# Shaping a minibinder for the ribonuclease P protein

The target is the ribonuclease P protein component from Sporocytophaga: MKATLPSEERLKSIKFIEELFKRGSSYFLHPFKIVYLADKKDNRVPPKILVSVPKKSFKRAVDRNLLKRRIKEAYRKNKSGIFSSPDIVMPSHLAIIYIGKDKLDFDTIEKKLILILNRLKST

The starting design is a 90-residue helical minibinder: QTYLSIALRYVKDVLDYLDDPEKVERNLYPIPILVELAEDEGEEGREEEREILSRIIEALKERLRESKSEREKEVLRRLIEIFEDALAHV

Folding the sequences together gives this model.
């Protein structure tokens, strides 16, 4: 898995976004909530992801874009290490939702993102 | 089919299942995310997006004025807030 986030790894399909919200499994670890589908057709295909920072929590677009960039960078850097584990069931679709109220720095975002994504390893 | 059109289907489902608090929350949850995606993906131009959001807000406010149900009114206020927050940042 490459350390990039190319367009084919971005979740844009309305159909699968609806499936994600209707039947996705969720997990919560502040400042994140993740929602995912574990429909595994091919474990070599990386997940399609979306990253959301709610407007209700952050009224300024510059703040939301800053947080989105930090989350995407943290994901890009760490996805290979996380998803290469033999214990993991790789999600087909994944939403990463920032539910925190503070603009956390990159190091905190990275640490917390690694922690919540590692919970995909357990059954 | 656009992100805003799907958000409106969730609005309809919220209003159709007012008596089921779990379904209300389940159908409300995706709406702000879909509205965010509409903005981020440049689904329409900024001016057209503002017009669409304004029309949605106006329709929800009209329904709020005509409503006789306090449960419906409370949900409509939450829906209006979602779309007003979106409009303020377009």
């Amino acid at each position: 898995m490459k350390a990039t986030l190319p367009s084919e790894e971005r979740l844009k399909s309305i159909k699968f976004i609806e499936e994600l919200f209707k039947r996705g499994s969720s997990y919560f670890l502040h400042p994140f909530k993740i929602v995912y589908l574990a429909d595994k057709k091919d474990n070599r295909v990386p997940p399609k992801i979306l990253v959301s920072v709610p407007k209700k929590s952050f009224k300024r677009a510059v703040d939301r874009n800053l947080l989105k960039r930090r989350i995407k960078e943290a994901y890009r850097k760490n996805k290979s290490g996380i998803f290469s584990s033999p214990d993991i069931v790789m999600p087909s679709h994944l939403a990463i939702i920032y539910i925190g109220k503070d603009k956390l720095d990159f190091d905190t975002i990275e640490k917390k993102l690694i922690l919540i994504l590692n919970r995909l390893k357990s059954t | 089919q656009t992100y805003l059109s799907i958000a409106l289907r969730y609005v309809k489902d919220v209003l159709d299942y007012l008596d089921d608090p779990e379904k209300v929350e389940r159908n409300l949850y995706p709406i702000p995310i879909l509205v965010e995606l509409a903005e981020d993906e440049g689904e329409e131009g900024r001016e057209e997006e503002r017009e669409i959001l304004s029309r949605i807000i106006e329709a929800l406010k009209e329904r709020l004025r005509e409503s006789k149900s306090e449960r419906e009114k409370e949900v409509l206020r939450r829906l209006i807030e979602i779309f007003e927050d979106a409009l303020a940042h377009v």

The site includes a target helix carrying Ile14, Ile17, Glu18 and Phe21, strands carrying Lys33, Val35, Leu50, Ser52 and Ile97, and further positive charges at Lys12, Lys55, Lys56, Lys59 and Lys68. All structures here are computed, and every outcome comes from comparing predicted interfaces, not from measurement. Each trial mutates the best design so far, the incumbent, and is judged against it.

## The first helix and the acidic side chains

Binder Tyr3 hydrogen-bonds to the backbone of target Lys12 and leans on Ile14, binder Ile6 rests against Ile14 and Glu18, and binder Arg9 forms a salt bridge with Glu18. What do Tyr3Pro, Ile6Val and Arg9Lys do together?

They are predicted to diminish binding greatly, and the binder can no longer be placed reliably. Shorter side chains may fail to reach their partners, but no single mutation can be blamed.

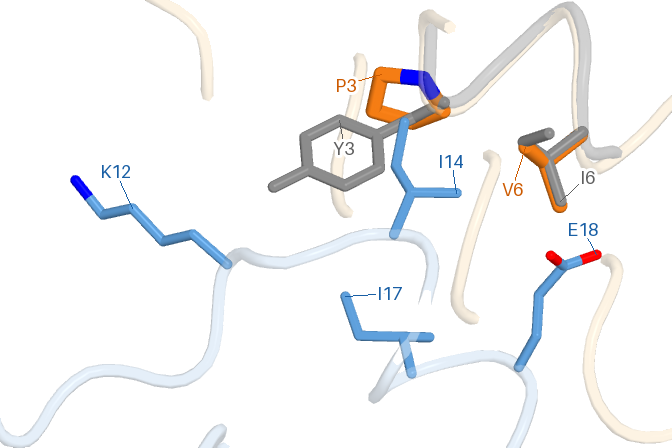
Ile6Val and Tyr3Pro laid onto the earlier pose, with old side chains gray, new ones orange, and target Lys12, Ile14, Ile17 and Glu18 blue. Here and below, any dashes link polar atoms that lie close in one sampled model; some don't hold up in repeat predictions, and the text doesn't count them.

What about Gln1Glu, Leu37Lys and Asp85Asn? Binder Gln1 grazes target Ile14, Leu37 brushes Ile17 and Leu50, and Asp85 pairs with Lys59.

This set is predicted to diminish binding. Glu1 still grazes Ile14, Lys37 just reaches target Leu11, and Asn85 hydrogen-bonds to Lys59. Binder Glu41 also parts from target Lys12, so weaker charge pairing is a plausible cause.

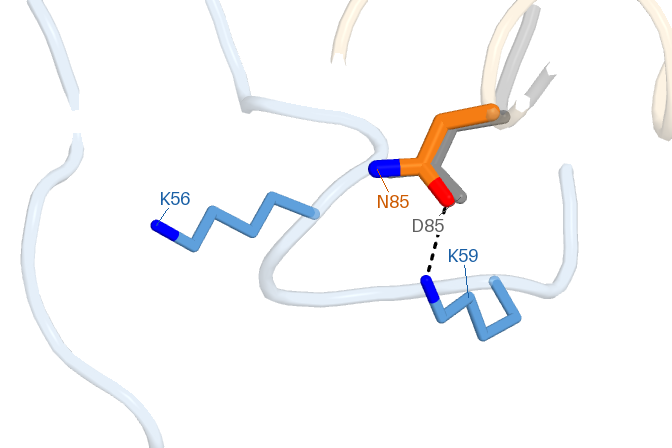
Asp85Asn beside target Lys56 and Lys59.

Binder Glu41 lies against target Lys12 and forms a salt bridge with it. How does Glu41Val fare alone?

Valine is predicted to diminish binding. It finds no steady partner, and the salt bridges from binder Asp40 and Asp85 to target Lys68 and Lys59 vanish too. The glutamate may help hold the binder in register with these lysines.

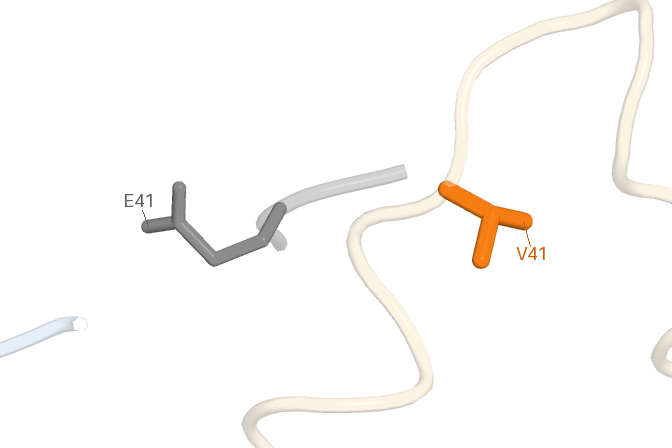
Glu41Val, with the old binder laid onto the new pose and no target residue near enough to draw.

Binder Ile6 meets target Ile14 and Glu18, Arg9 pairs with Glu18, and Asp40 with Lys68. What follows from Ile6Arg, Arg9His and Asp40Trp?

The combination is predicted to diminish binding severely, leaving no trustworthy arrangement to inspect. It puts a charge beside nonpolar Ile14 and replaces salt-bridging side chains with rings, and either could contribute.

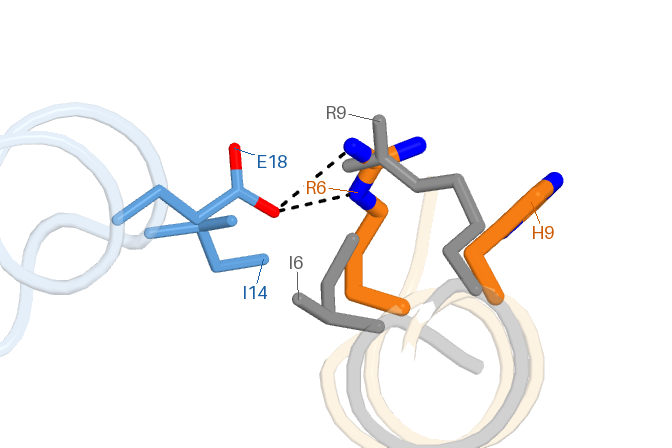
Ile6Arg and Arg9His near target Ile14 and Glu18.

What if the mutations are Tyr3His, Arg9Ile and Glu41Met? Binder Tyr3 contacts target Lys12 and Ile14, while Arg9 and Glu41 pair with Glu18 and Lys12 respectively.

These are also predicted to diminish binding greatly, and the binder's position becomes uncertain. Neither isoleucine nor methionine can form a salt bridge, which may explain part of the loss.

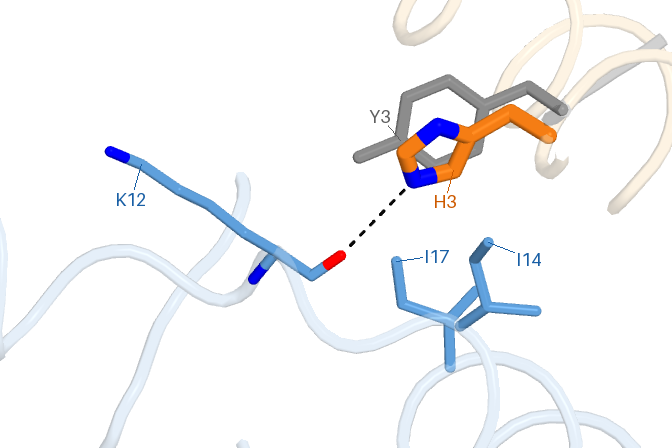
Tyr3His with target Lys12, Ile14 and Ile17.

How does the design respond to Arg9Phe alone, which puts an aromatic ring where the binder's arginine pairs with target Glu18?

The ring is predicted to diminish binding, and no dependable model of the complex emerges. This trial isolates position 9, suggesting that the acidic Glu18 is better served by a positive partner than by hydrophobic bulk.

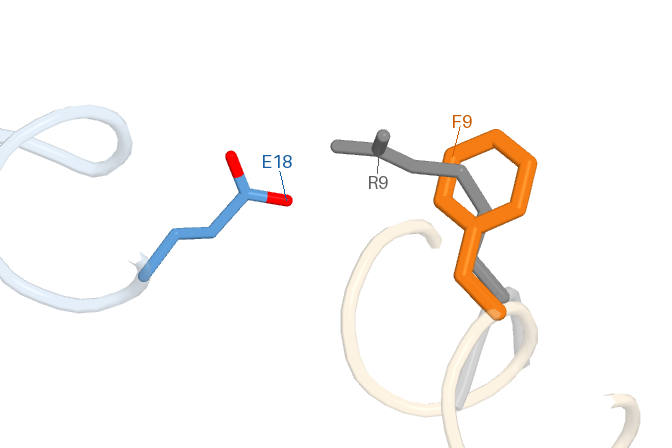
Arg9Phe and target Glu18.

Binder Ile6 sits against target Ile14 and Glu18. What does Ile6Leu, a change of shape at equal size, do?

It is predicted to boost binding, and this variant becomes the incumbent. Leu6 rests on Glu18, and binder Leu34 gains contact with target Phe21, although binder Arg78 nears the like-charged Lys56. Moving the side chain's branch outward may let the helices settle differently, but the contacts give no clear explanation.

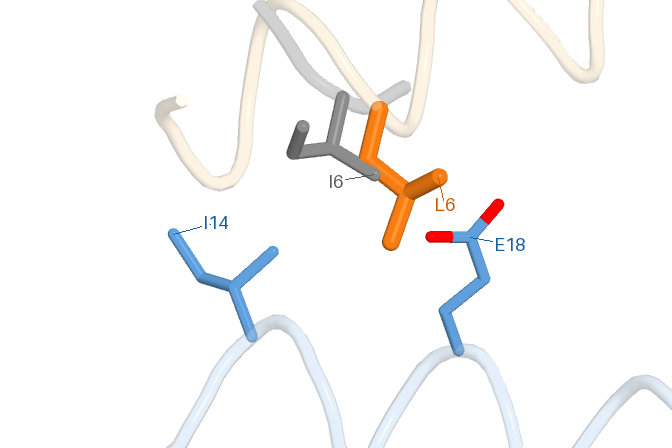
Ile6Leu beside target Ile14 and Glu18.

## The middle of the second helix

Binder Leu37 only skims target Ile17 and Leu50. What does Leu37Lys do without its earlier companions?

It is predicted to leave binding about unchanged, so the incumbent keeps leucine. Lys37 hydrogen-bonds to the backbone of target Leu11, perhaps trading one marginal interaction for another.

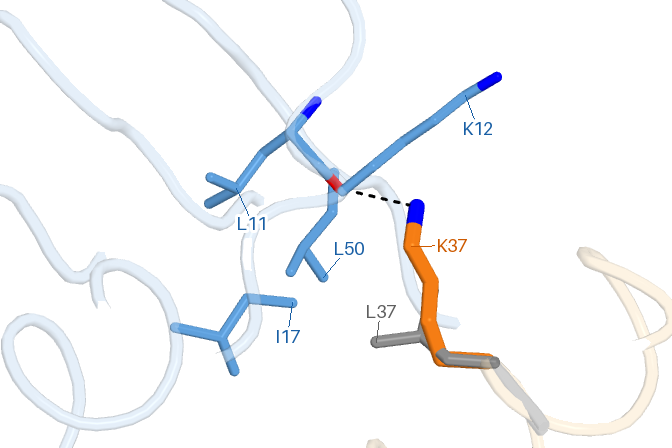
Leu37Lys among target Leu11, Lys12, Ile17 and Leu50.

Binder Ile33 nestles against target Phe21, Ser52 and Ile97. How does Ile33Leu turn out?

Here the swap is predicted to diminish binding sharply. Leu33 keeps Phe21 but loses Ser52 and Ile97, and binder Glu81 loses a salt bridge with target Lys59. Since both side chains are hydrophobic, shape probably matters: isoleucine, branching close to the backbone, seems to fit better against the target's strands.

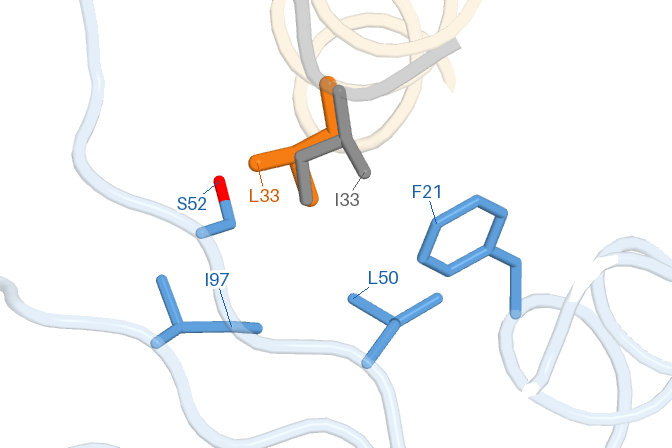
Ile33Leu with target Phe21, Leu50, Ser52 and Ile97.

## Around the target's lysine-rich loop

On the binder's fourth helix, Ala86 makes glancing contact with target Lys55. What comes of Ala86Glu?

The added acid is predicted to diminish binding. Glu86 still only grazes Lys55, forming no salt bridge, while binder Glu41 fits less closely against target Lys12. The cause is unclear, but an opposite charge nearby does not guarantee a pairing.

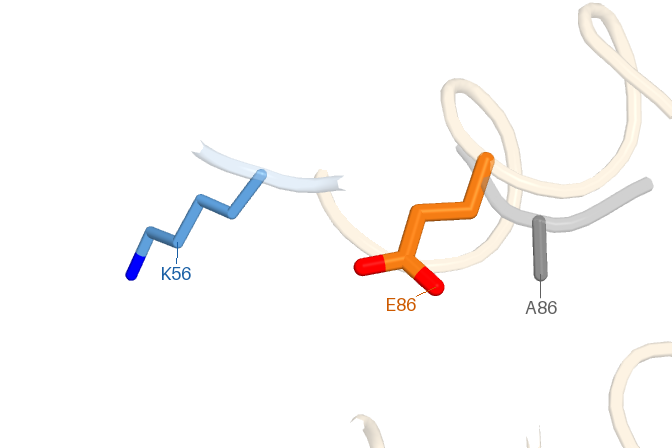
Ala86Glu and target Lys56, with the old binder laid onto the new pose.

In the incumbent, His89 lightly touches target Lys55, Lys59 and Arg64. What happens with His89Ala?

Removing the ring is predicted to boost binding, and Ala89 joins Leu6 in the incumbent. The alanine tucks against Lys55, binder Glu36 settles against target Ser52, and binder Arg78 leaves Lys56, though Glu81 loses its bridge to Lys59. A small side chain may let the helix end sit more comfortably by the loop.

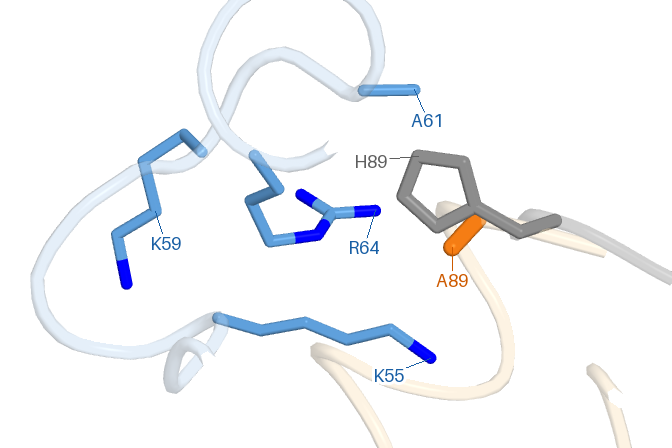
His89Ala near target Lys55, Lys59, Ala61 and Arg64.

## Across the target's strands and helix

Binder Glu36 lies against target Ser52, hydrogen-bonds to it, and forms a salt bridge with Lys68. What is the effect of Glu36His?

Histidine is predicted to diminish binding greatly. It hydrogen-bonds to Lys68 but gives up Ser52 and the charge pairing. A rigid, mostly neutral ring probably suits this polar spot poorly.

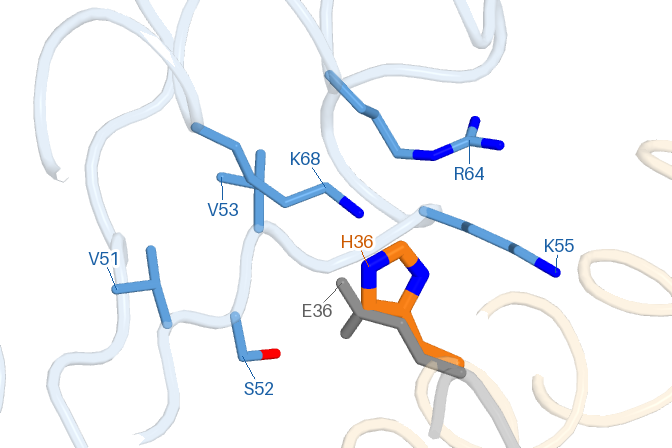
Glu36His with target residues including Ser52, Val53, Lys55 and Lys68.

What about Leu6Val, Pro30Ala and Glu36Asn together? In the current incumbent, Leu6 touches target Ile14 and Glu18, Pro30 meets Phe21, and Glu36 engages Ser52 and Lys68.

The trio is predicted to boost binding and is carried forward. Val6 and Ala30 keep the same partners, while Asn36 hydrogen-bonds to target Ser52 and the Val53 backbone and touches Lys55. Binder Tyr10 now reaches Glu18, and binder Arg26 reaches Phe21. Replacing proline may regularize the helix, and asparagine's hydrogen bonds may offset the lost salt bridge, but the contributions cannot be separated.

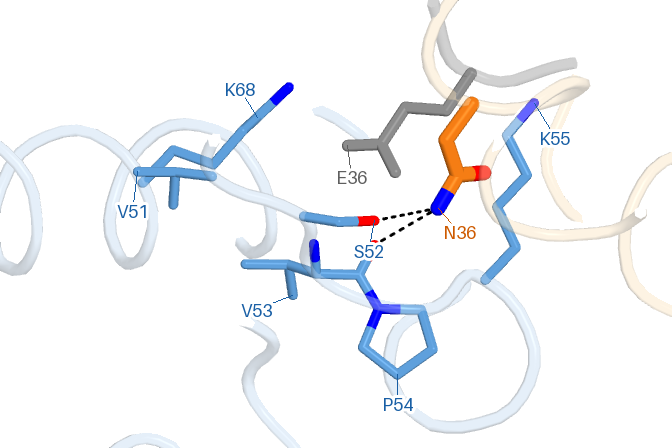
Glu36Asn with target residues including Ser52, Val53, Pro54, Lys55 and Lys68.

Binder Arg9 still pairs with target Glu18, now with Tyr10 alongside. How does Arg9Val fare in this setting?

It is predicted to diminish binding by a wide margin. Val9 makes no lasting contact, Tyr10 loses its hydrogen bond to Glu18, and binder Leu34 leaves target Phe21. The arginine's reach and charge appear to support the surrounding interface too.

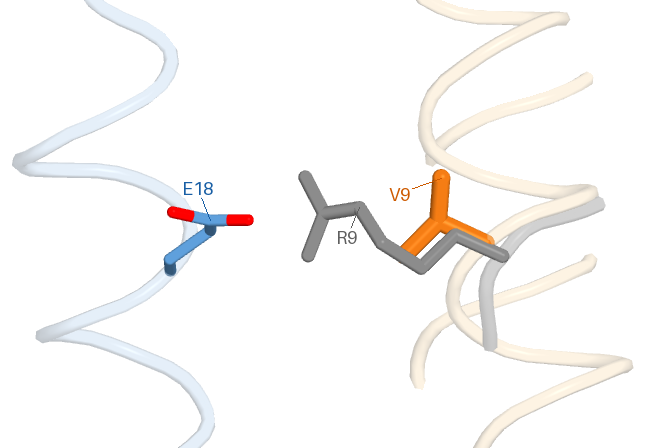
Arg9Val and target Glu18.

Binder Asp40, Glu49 and Glu81 form salt bridges with target Lys68, Lys55 and Lys56 respectively. What do Asp40Asn, Glu49Lys and Glu81Leu bring?

Together they are predicted to diminish binding heavily, and where the binder sits is left in doubt. Neutralizing two acids and reversing a third probably erodes attraction to this positive surface, though their individual shares are unknown.

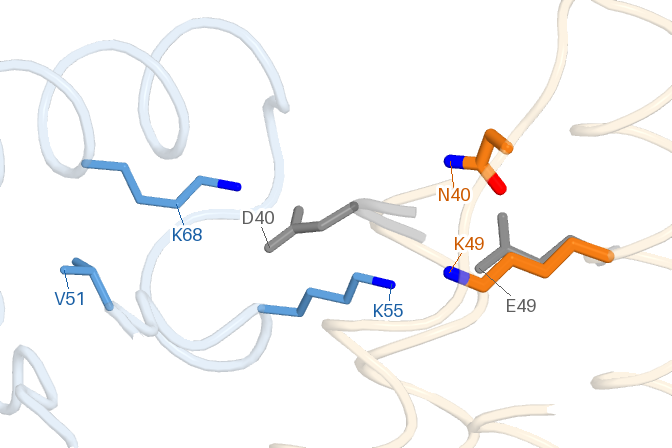
Asp40Asn and Glu49Lys laid onto the earlier pose, with target Val51, Lys55 and Lys68.

Binder Tyr10 hydrogen-bonds to target Glu18, Arg26 lies along Phe21 and Lys22, and Asn36 contacts Ser52, Val53 and Lys55. Where do Tyr10Phe, Arg26Met and Asn36Glu lead?

They are predicted to boost binding, giving a new incumbent. Phe10 spreads over target Glu18, Phe21 and Lys22, Met26 meets Val35, and Glu36 again pairs with Lys68. Binder Glu25 gains a salt bridge with target Lys33, Tyr29 reaches Ile99, and Ile33 reaches Leu50, while some contacts lapse, including binder Glu39's bridge to Arg64. Broader nonpolar coverage may be responsible, but no mutation is isolated.

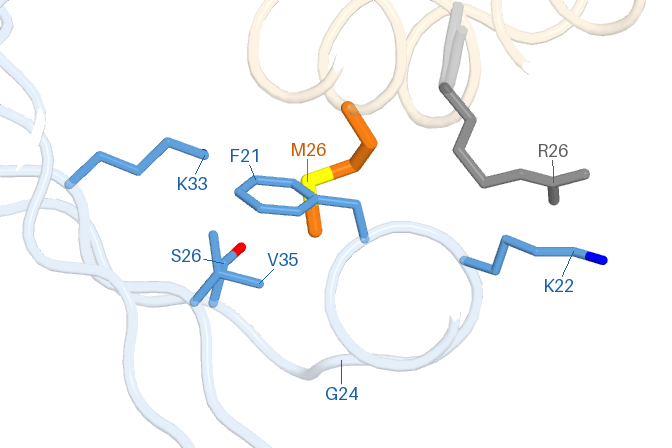
Arg26Met with target residues including Phe21, Lys22, Lys33 and Val35.

## The whole interface

This last incumbent is the best design overall. Relative to the start it carries Ile6Val, Tyr10Phe, Arg26Met, Pro30Ala and His89Ala, which together are predicted to boost binding greatly.

Its sequence is: QTYLSVALRFVKDVLDYLDDPEKVEMNLYAIPILVELAEDEGEEGREEEREILSRIIEALKERLRESKSEREKEVLRRLIEIFEDALAAV

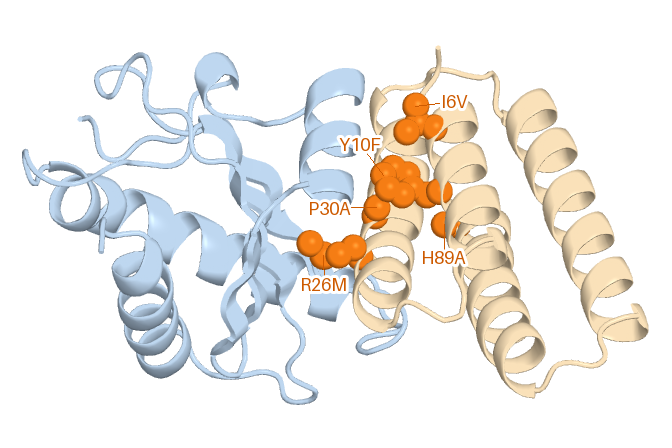
The final complex, with the target pale blue, the binder pale orange, and side chains that differ from the start as orange spheres.

The predictions favor a closely fitted hydrophobic center, with isoleucine at binder position 33 against target Phe21, Leu50 and Ser52. Around it, the best design has aromatic rings at 3, 10 and 29, a modest aliphatic side chain at 6, methionine at 26 and alanine at 30, although the choices at 10, 26 and 30 are tested only in combination.

They also favor matched charges around that center: arginine at binder position 9 for target Glu18, glutamate at 41 for Lys12, and, on evidence from grouped mutations, acids such as Asp40, Glu81 and Asp85 facing the other lysines. Position 36 accommodates glutamate or asparagine, and alanine is preferred to histidine at 89.

The predictions argue against hydrophobic replacements at 9 or 41, leucine at 33, histidine at 36, glutamate at 86, and stripping acids from the face that meets the target's lysines.